Interviewer: What chemical problem does this site pose?

Designer: The target is the sugar 3,4-ketoisomerase QdtA cupin domain-containing protein. The site spans strands and loops where hydrophobic side chains sit among charged ones, so a binder must cover the former while leaving the latter water or polar partners. Every structure and effect on binding here is a computed prediction, not a measurement.

Interviewer: The target sequence is MKILQGGFFEDHRGIVSFNNLLDLNLVKRMYVIENIDKEICRAWQGHQIEKRWFVAVNGLFEIKVVKIDDFKTPSDKLESESFVLKGKSMDSLYIEEGHATSIQALEPNSKLVVFSDYNLGEIKDDYKFDSQKWKH

The starting nanobody is EVQLVESGGGLVQAGGSLRLFCAASGFTIRKHLIAWLRQAPGKRREWVALINAGGQPVYADSVKDRFTISRDNAKNTVSLQMNSLKPEDTAIYFCARFGGNTKALWGQGTQVTVSS

In silico complex, binder last:
């Protein structure tokens, strides 16, 4: 996992927010997450093969990431790593294959763009684990 | 018993400084995202600063470059250094633990009053 630093430019017309480090040649699809309630946490979603890029375009998110040892029977003792994404900065969290994620908005009206390197339905790679499995 | 207790609030003149502390008991503060929020009279509670388990600080635009959040793992505390205080910073300041699929844990709050 690593942060690809974004940026923004502001003048009298408004703000242009950008990320010049995310390599769009790798991306096959995107979608947007916007939770109805800030107390909703989307955990734990795993991908053994897919790579993902997360970018907050509005608001504030905590993303927790766990490297999975065994997708069939993952250990309960795996440690998570926390990342905070803020919309104006446009930082991108790059997540390699073999990880599970927890996604929680920290402000109302937060919107998270997710990119993947596989088209929808191209592979069966969607693993879901109990939301309490890596509670930190 | 799991709790957060804020301290360090008080009355300060505009342009002054104040340091708040958030002490955790019953859990290890380093393992969690800890945030400072504030609520002025008649206003909604708003987030001002946070520090995640990895030690990444994040600030609201209104306090960036004036406030500094830090964590002392040995003392199990998070602190908020507030410099260049303005009357608009007057509020009850709360520290809170967020994380996972659990309800947030809140302290009782500490009053900060900035006089002109």
């Amino acid at each position: 996992m690593k942060i690809l630093q974004g940026g923004f430019f502001e003048d009298h017309r408004g703000i242009v927010s950008f990320n010049n480090l995310l390599d769009l040649n790798l991306v096959k699809r995107m979608y947007v997450i916007e939770n109805i309630d800030k107390e909703i946490c989307r955990a734990w979603q795993g991908h053994q093969i897919e790579k993902r890029w997360f970018v907050a375009v509005n608001g504030l998110f905590e993303i927790k990431v766990v490297k999975i040892d065994d997708f069939k029977t993952p250990s309960d003792k795996l440690e998570s790593e926390s990342f905070v994404l803020k919309g104006k900065s446009m930082d991108s969290l790059y997540i390699e294959e073999g990880h599970a994620t927890s996604i929680q908005a920290l402000e109302p009206n937060s919107k998270l763009v997710v990119f993947s390197d596989y088209n929808l339905g191209e592979i069966k790679d969607d693993y879901k684990f109990d939301s309490q499995k890596w509670k930190h | 018993e799991v709790q957060l207790v804020e301290s360090g609030g008080g009355l300060v003149q505009a342009g002054g400084s104040l340091r708040l502390f958030c002490a955790a008991s019953g859990f290890t503060i380093r393992k969690h995202l800890i945030a400072w929020l504030r609520q002025a009279p008649g206003k909604r509670r708003e987030w001002v600063a946070l520090i995640n388990a990895g030690g990444q600080p994040v600030y609201a635009d209104s306090v960036k470059d004036r406030f500094t959040i830090s964590r002392d793992n040995a003392k199990n505390t998070v602190s908020l250094q507030m410099n260049s205080l303005k009357p608009e910073d007057t509020a009850i300041y709360f520290c809170a633990r967020f994380g996972g699929n659990t309800k947030a844990l809140w302290g009782q709050g500490t009053q900060v009053t900035v006089s002109s």

Numbering runs sequentially along each chain, without an antibody scheme. True or false: the nanobody mutant Q56→Y would outperform the start, our first baseline.

Designer: False, it is predicted to underperform. In CDR2, Q56 hydrogen-bonds to the backbone of target V84. Tyrosine may be unable to replace that amide, but the mutant has no reliable pose to inspect.

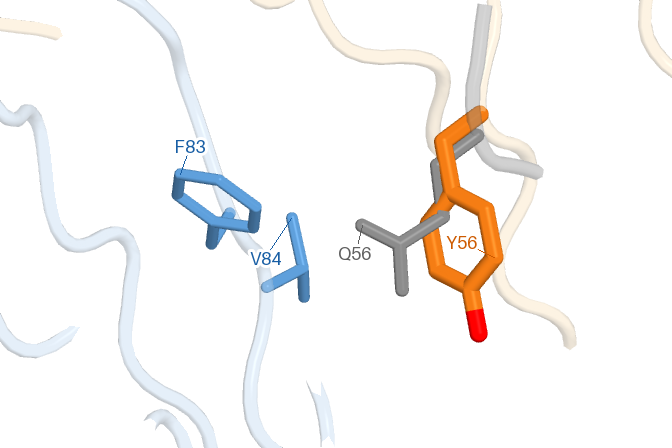
Q56→Y beside target F83 and V84, with the old side chain gray, the new one orange and target residues blue. The close-ups each come from a single predicted structure, whose polar contacts are dashed; the text follows the consensus of the predictions, so the two can differ.

Interviewer: Rate K31→P with L33→G as positive, negative or null for affinity.

Designer: Strongly negative, by prediction. In CDR1, K31 grazes target H136 and L33 rests against target E62. The mutant cannot be placed confidently. Proline restricts the backbone while glycine loosens it and removes a side chain, so either could be responsible.

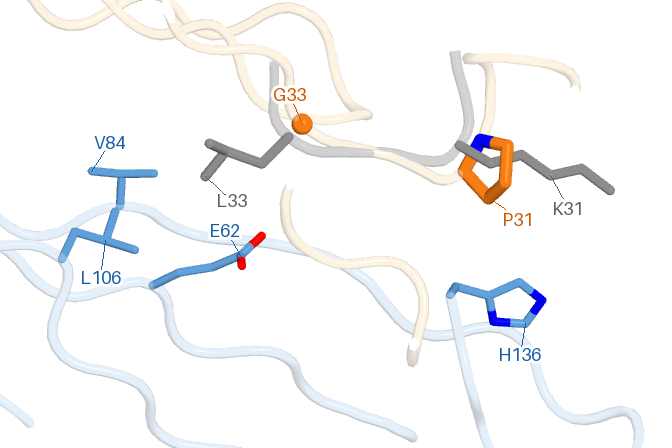
K31→P and L33→G laid onto the baseline pose, with target E62, V84, L106 and H136.

Interviewer: How does H32→Y with G54→Q change affinity?

Designer: It is predicted to raise it greatly, and both edits enter the baseline. In CDR1, Y32 packs against target H136, which histidine only brushes. In CDR2, G54 has no steady contact, whereas Q54 lies against target E81 and S82 and hydrogen-bonds to the S82 backbone.

Elsewhere, binder K31 settles against target H136 and the binder's G99 backbone bonds to target K64 and Q104, though binder N52 loses its bond to the target S82 side chain. The larger residues plausibly close gaps, but neither earns the credit alone.

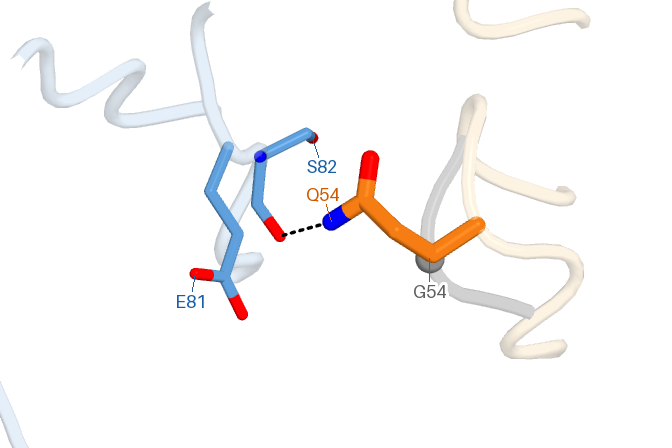
G54→Q with target E81 and S82.

Interviewer: Pick the word for binding with K103→G: stronger or weaker?

Designer: Much weaker, as modelled. In CDR3, K103 leans on target E39, which glycine hardly reaches. Backbone hydrogen bonds from binder N101 to target Q132 and binder T102 to target Q104 also disappear, suggesting a looser loop.

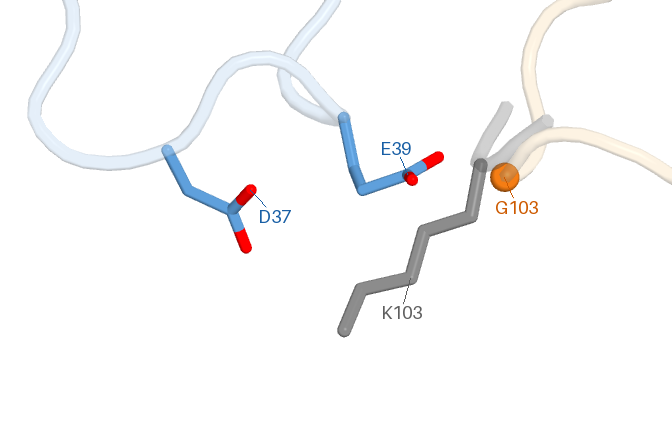
K103→G with target D37 and E39.

Interviewer: Before I order G99→L, does it hurt binding?

Designer: Yes, predicted binding suffers badly. This CDR3 glycine bonds through its backbone to target K64 and Q104; leucine keeps no steady contact. Binder K31 and L33 also lose packing against target H136 and L106, respectively. Having no side chain probably lets the backbone approach closely.

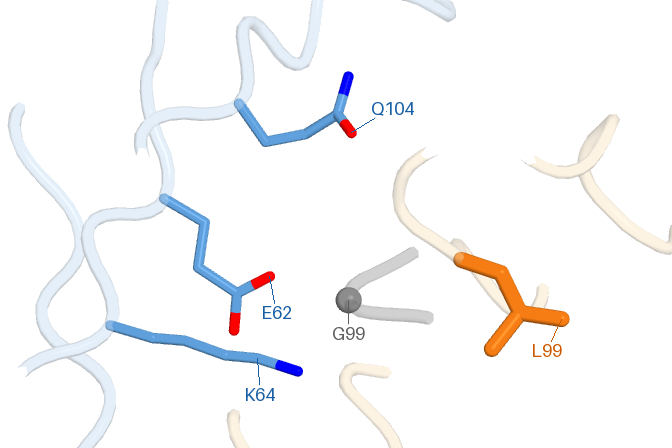
G99→L with target E62, K64 and Q104.

Interviewer: True or false: N101→Y would beat the baseline.

Designer: False, it is expected to fall far short. In CDR3, N101 nestles against target C41 and A43 and hydrogen-bonds to target K64, S102 and the S131 backbone, while its own backbone bonds to target Q132. Tyrosine touches target C41 and K135 but makes none of those bonds, perhaps because its ring is too large for this polar niche.

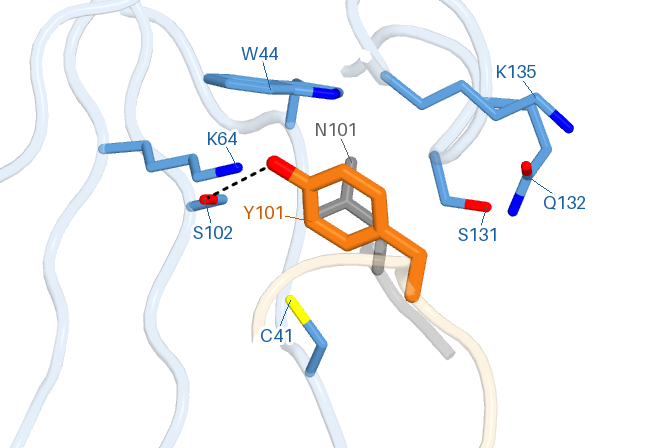
N101→Y with target C41, K64, S102, S131, Q132 and K135.

Interviewer: Is N101→T positive, negative or null?

Designer: Negative in the prediction, though less so than tyrosine. Threonine contacts and hydrogen-bonds to target Q132 but loses asparagine's other partners, and binder T102 again loses its bond to target Q104. Being small and polar seems insufficient without the amide's reach and geometry.

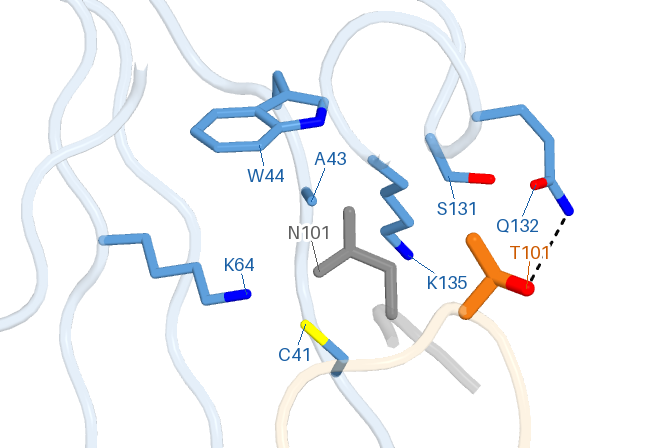
N101→T with target C41, A43, K64, S131 and Q132.

Interviewer: What does N52→Y with Y59→F do to affinity?

Designer: It sharply lowers predicted affinity. In CDR2, N52 packs against target S82 and bonds to its backbone, while the Y59 backbone bonds to target K86. Phenylalanine could keep a backbone bond, so I suspect bulk at 52, but the edits are not separated and no trustworthy pose emerges.

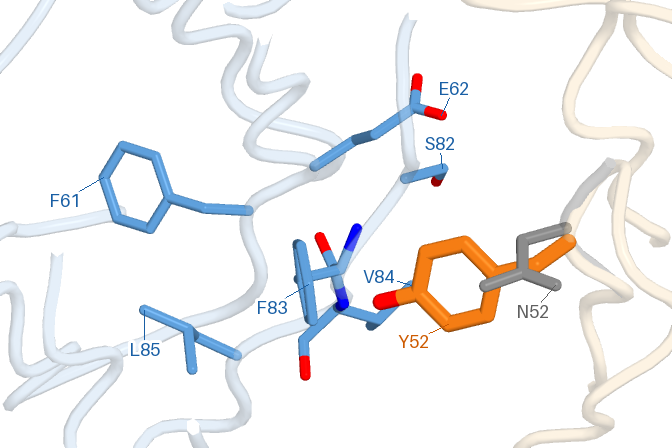
N52→Y laid onto the baseline pose, with target E62, S82, F83 and V84.

Interviewer: Stronger or weaker with K31→T and Y32→L?

Designer: Far weaker, by prediction. Binder T31 contacts target H136 and bonds to its backbone, but lysine's salt bridge to target E79 is gone. Binder L32 only skims that histidine, and binder G99 and N101 lose their bonds to target K64. The missing charge, the missing ring or both could matter.

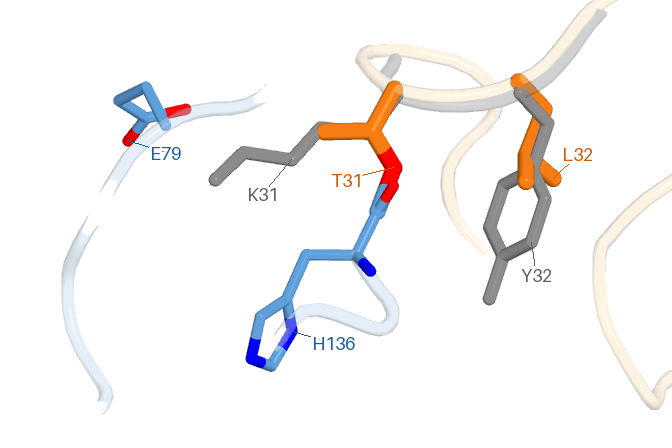
K31→T and Y32→L with target E79 and H136.

Interviewer: Before Y32→N with G100→A goes on the order sheet, does it hurt?

Designer: Yes, modelled binding drops steeply, and the pose is uncertain. Asparagine removes the ring that meets target H136. In CDR3, G100 lightly touches target K64, Q132 and K135, so a methyl there might crowd the loop. I cannot separate the effects.

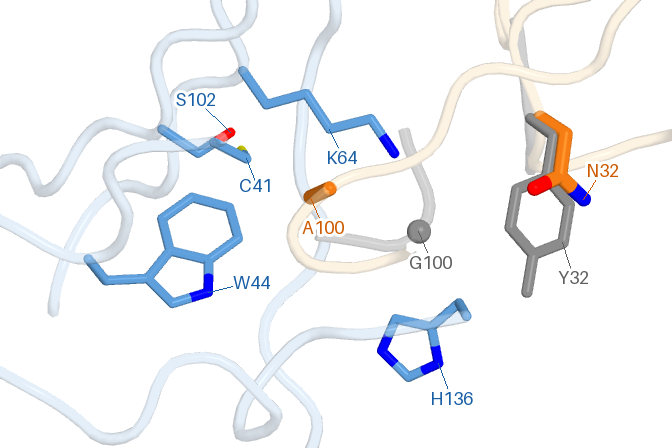
Y32→N and G100→A with target C41, W44, K64, S102 and H136.

Interviewer: True or false: L33→Y with Y59→H would outperform the baseline.

Designer: False, it is predicted to do far worse. Binder L33 fits against target E62 and L106, and the binder's Y59 backbone bonds to target K86. Tyrosine may overfill leucine's space, but with paired edits and no dependable pose, that is conjecture.

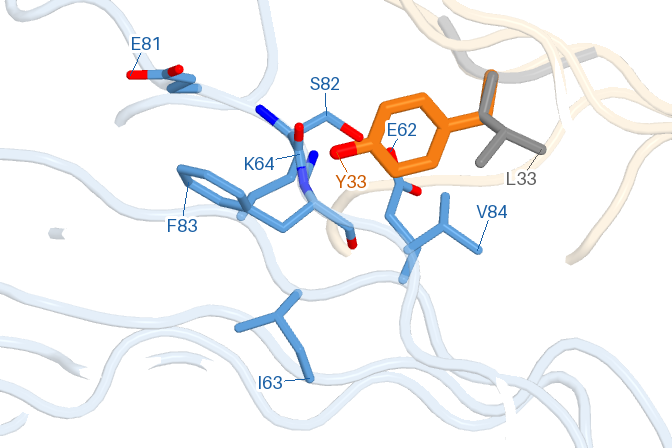
L33→Y laid onto the baseline pose, with target E62, K64, S82 and V84.

Interviewer: Rate N52→T: positive, negative or null?

Designer: Strongly negative, as computed. Threonine merely grazes target S82 and V84, losing the bond to the S82 backbone, probably because it is shorter and branched. The binder's A104 backbone gains a bond to target E39, but binder N101 loses its bond to target K64.

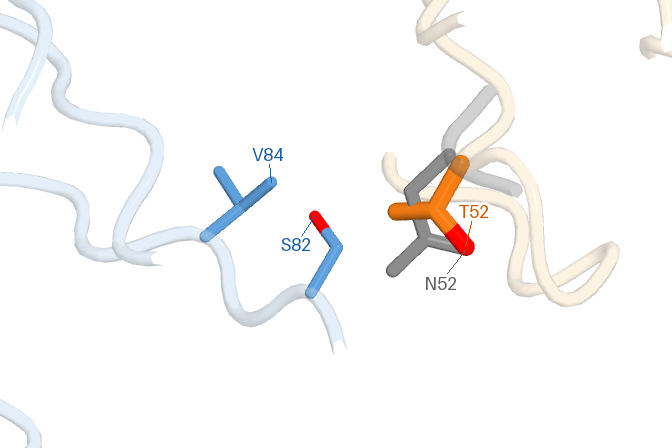
N52→T with target S82 and V84.

Interviewer: How does L50→V change affinity?

Designer: It is expected to raise it, so V50 joins the baseline. At this CDR2 position, leucine contacts target L60 and V84, and valine keeps V84. A smaller hydrophobic group may fit more easily, though the contacts alone do not explain the gain.

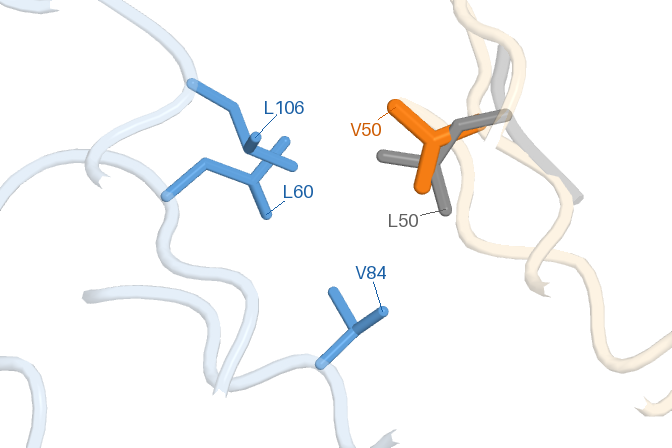
L50→V with target L60, V84 and L106.

Interviewer: Pick the word for A104→P: stronger or weaker?

Designer: Stronger, as modelled, and P104 is carried forward. In CDR3, alanine rests on target E39, while proline just brushes target I40. Added contact is not the explanation; proline may instead steady the loop.

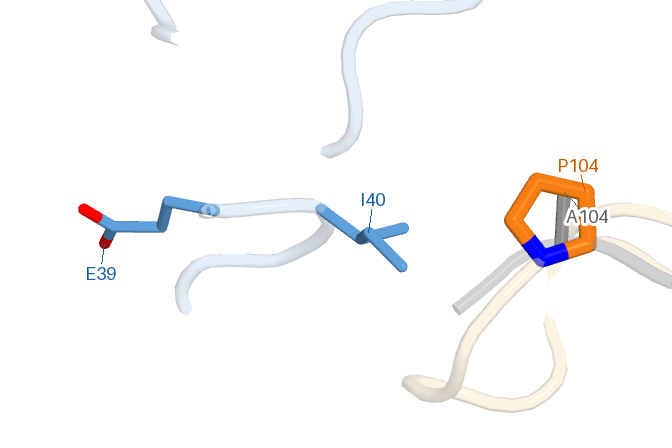
A104→P with target E39 and I40.

Interviewer: Before I order R30→S, does it hurt binding?

Designer: No, it is predicted to be essentially neutral, and the baseline keeps R30. Neither residue at this CDR1 position steadily touches the target. Binder K31 loses its salt bridge to target E79, perhaps offset by new hydrogen bonds from binder G99 to target E62 and binder N101 to the target W134 backbone.

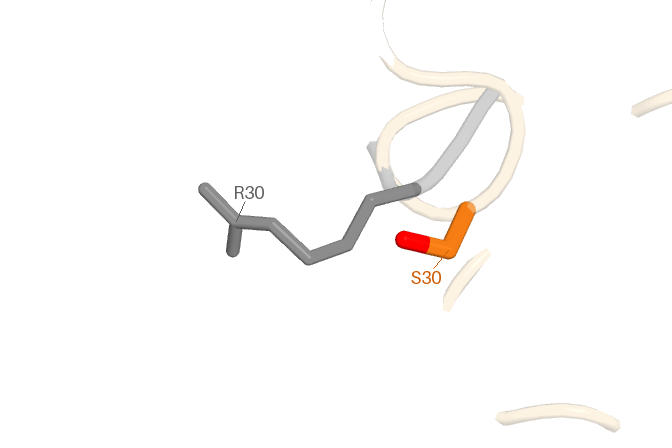
R30→S, with no target residue close enough to draw.

Interviewer: True or false: A53→S would outperform the baseline.

Designer: False, the predictions roughly tie, so A53 stays. This CDR2 alanine has no lasting contact and serine only skims target S82, so the hydroxyl seems to add little.

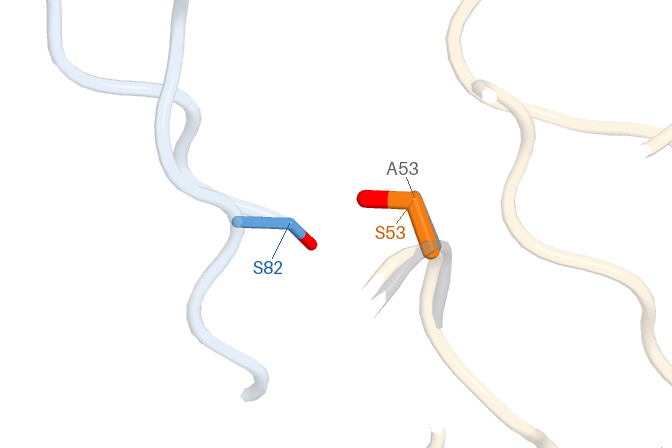
A53→S with target S82.

Interviewer: Which design is best overall?

Designer: The one carrying H32→Y, L50→V, G54→Q and A104→P. It is predicted to bind far better than the start, with a confidently modelled interface. Its sequence is EVQLVESGGGLVQAGGSLRLFCAASGFTIRKYLIAWLRQAPGKRREWVAVINAQGQPVYADSVKDRFTISRDNAKNTVSLQMNSLKPEDTAIYFCARFGGNTKPLWGQGTQVTVSS

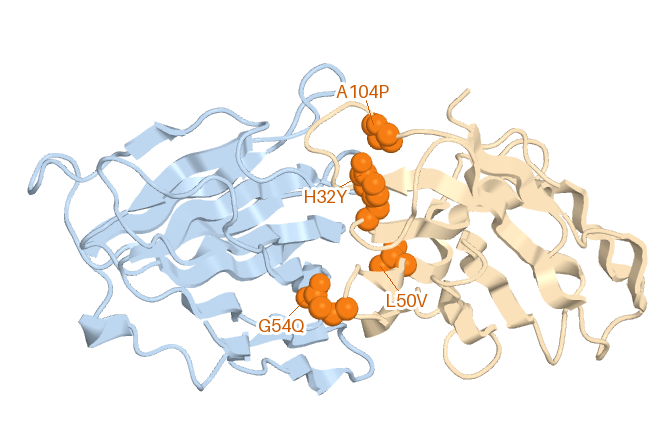
The final complex, with the target pale blue, the binder pale orange and side chains that differ from the start as orange spheres.

Interviewer: What does this target want from a binder?

Designer: The predictions favor compact hydrophobic residues surrounded by well-placed polar ones. Binder V50 meets both target L60 and V84 in the final model, and binder L33 meets target E62 and L106. The untested binder residues W47, V58 and F98 add packing, and binder D61 forms salt bridges with target K86 and K88.

They favor the binder's positive K31 and aromatic Y32 near target E79 and H136, amides at binder 52 and 54 for the target S82 backbone, and asparagine at binder 101 for target K64, S102 and S131. CDR3 also fares best with glycine at 99, lysine at 103 and proline at 104.

They argue against bulk at binder 99, glycine at 103, threonine at 52 or 101, and tyrosine at 56 or 101.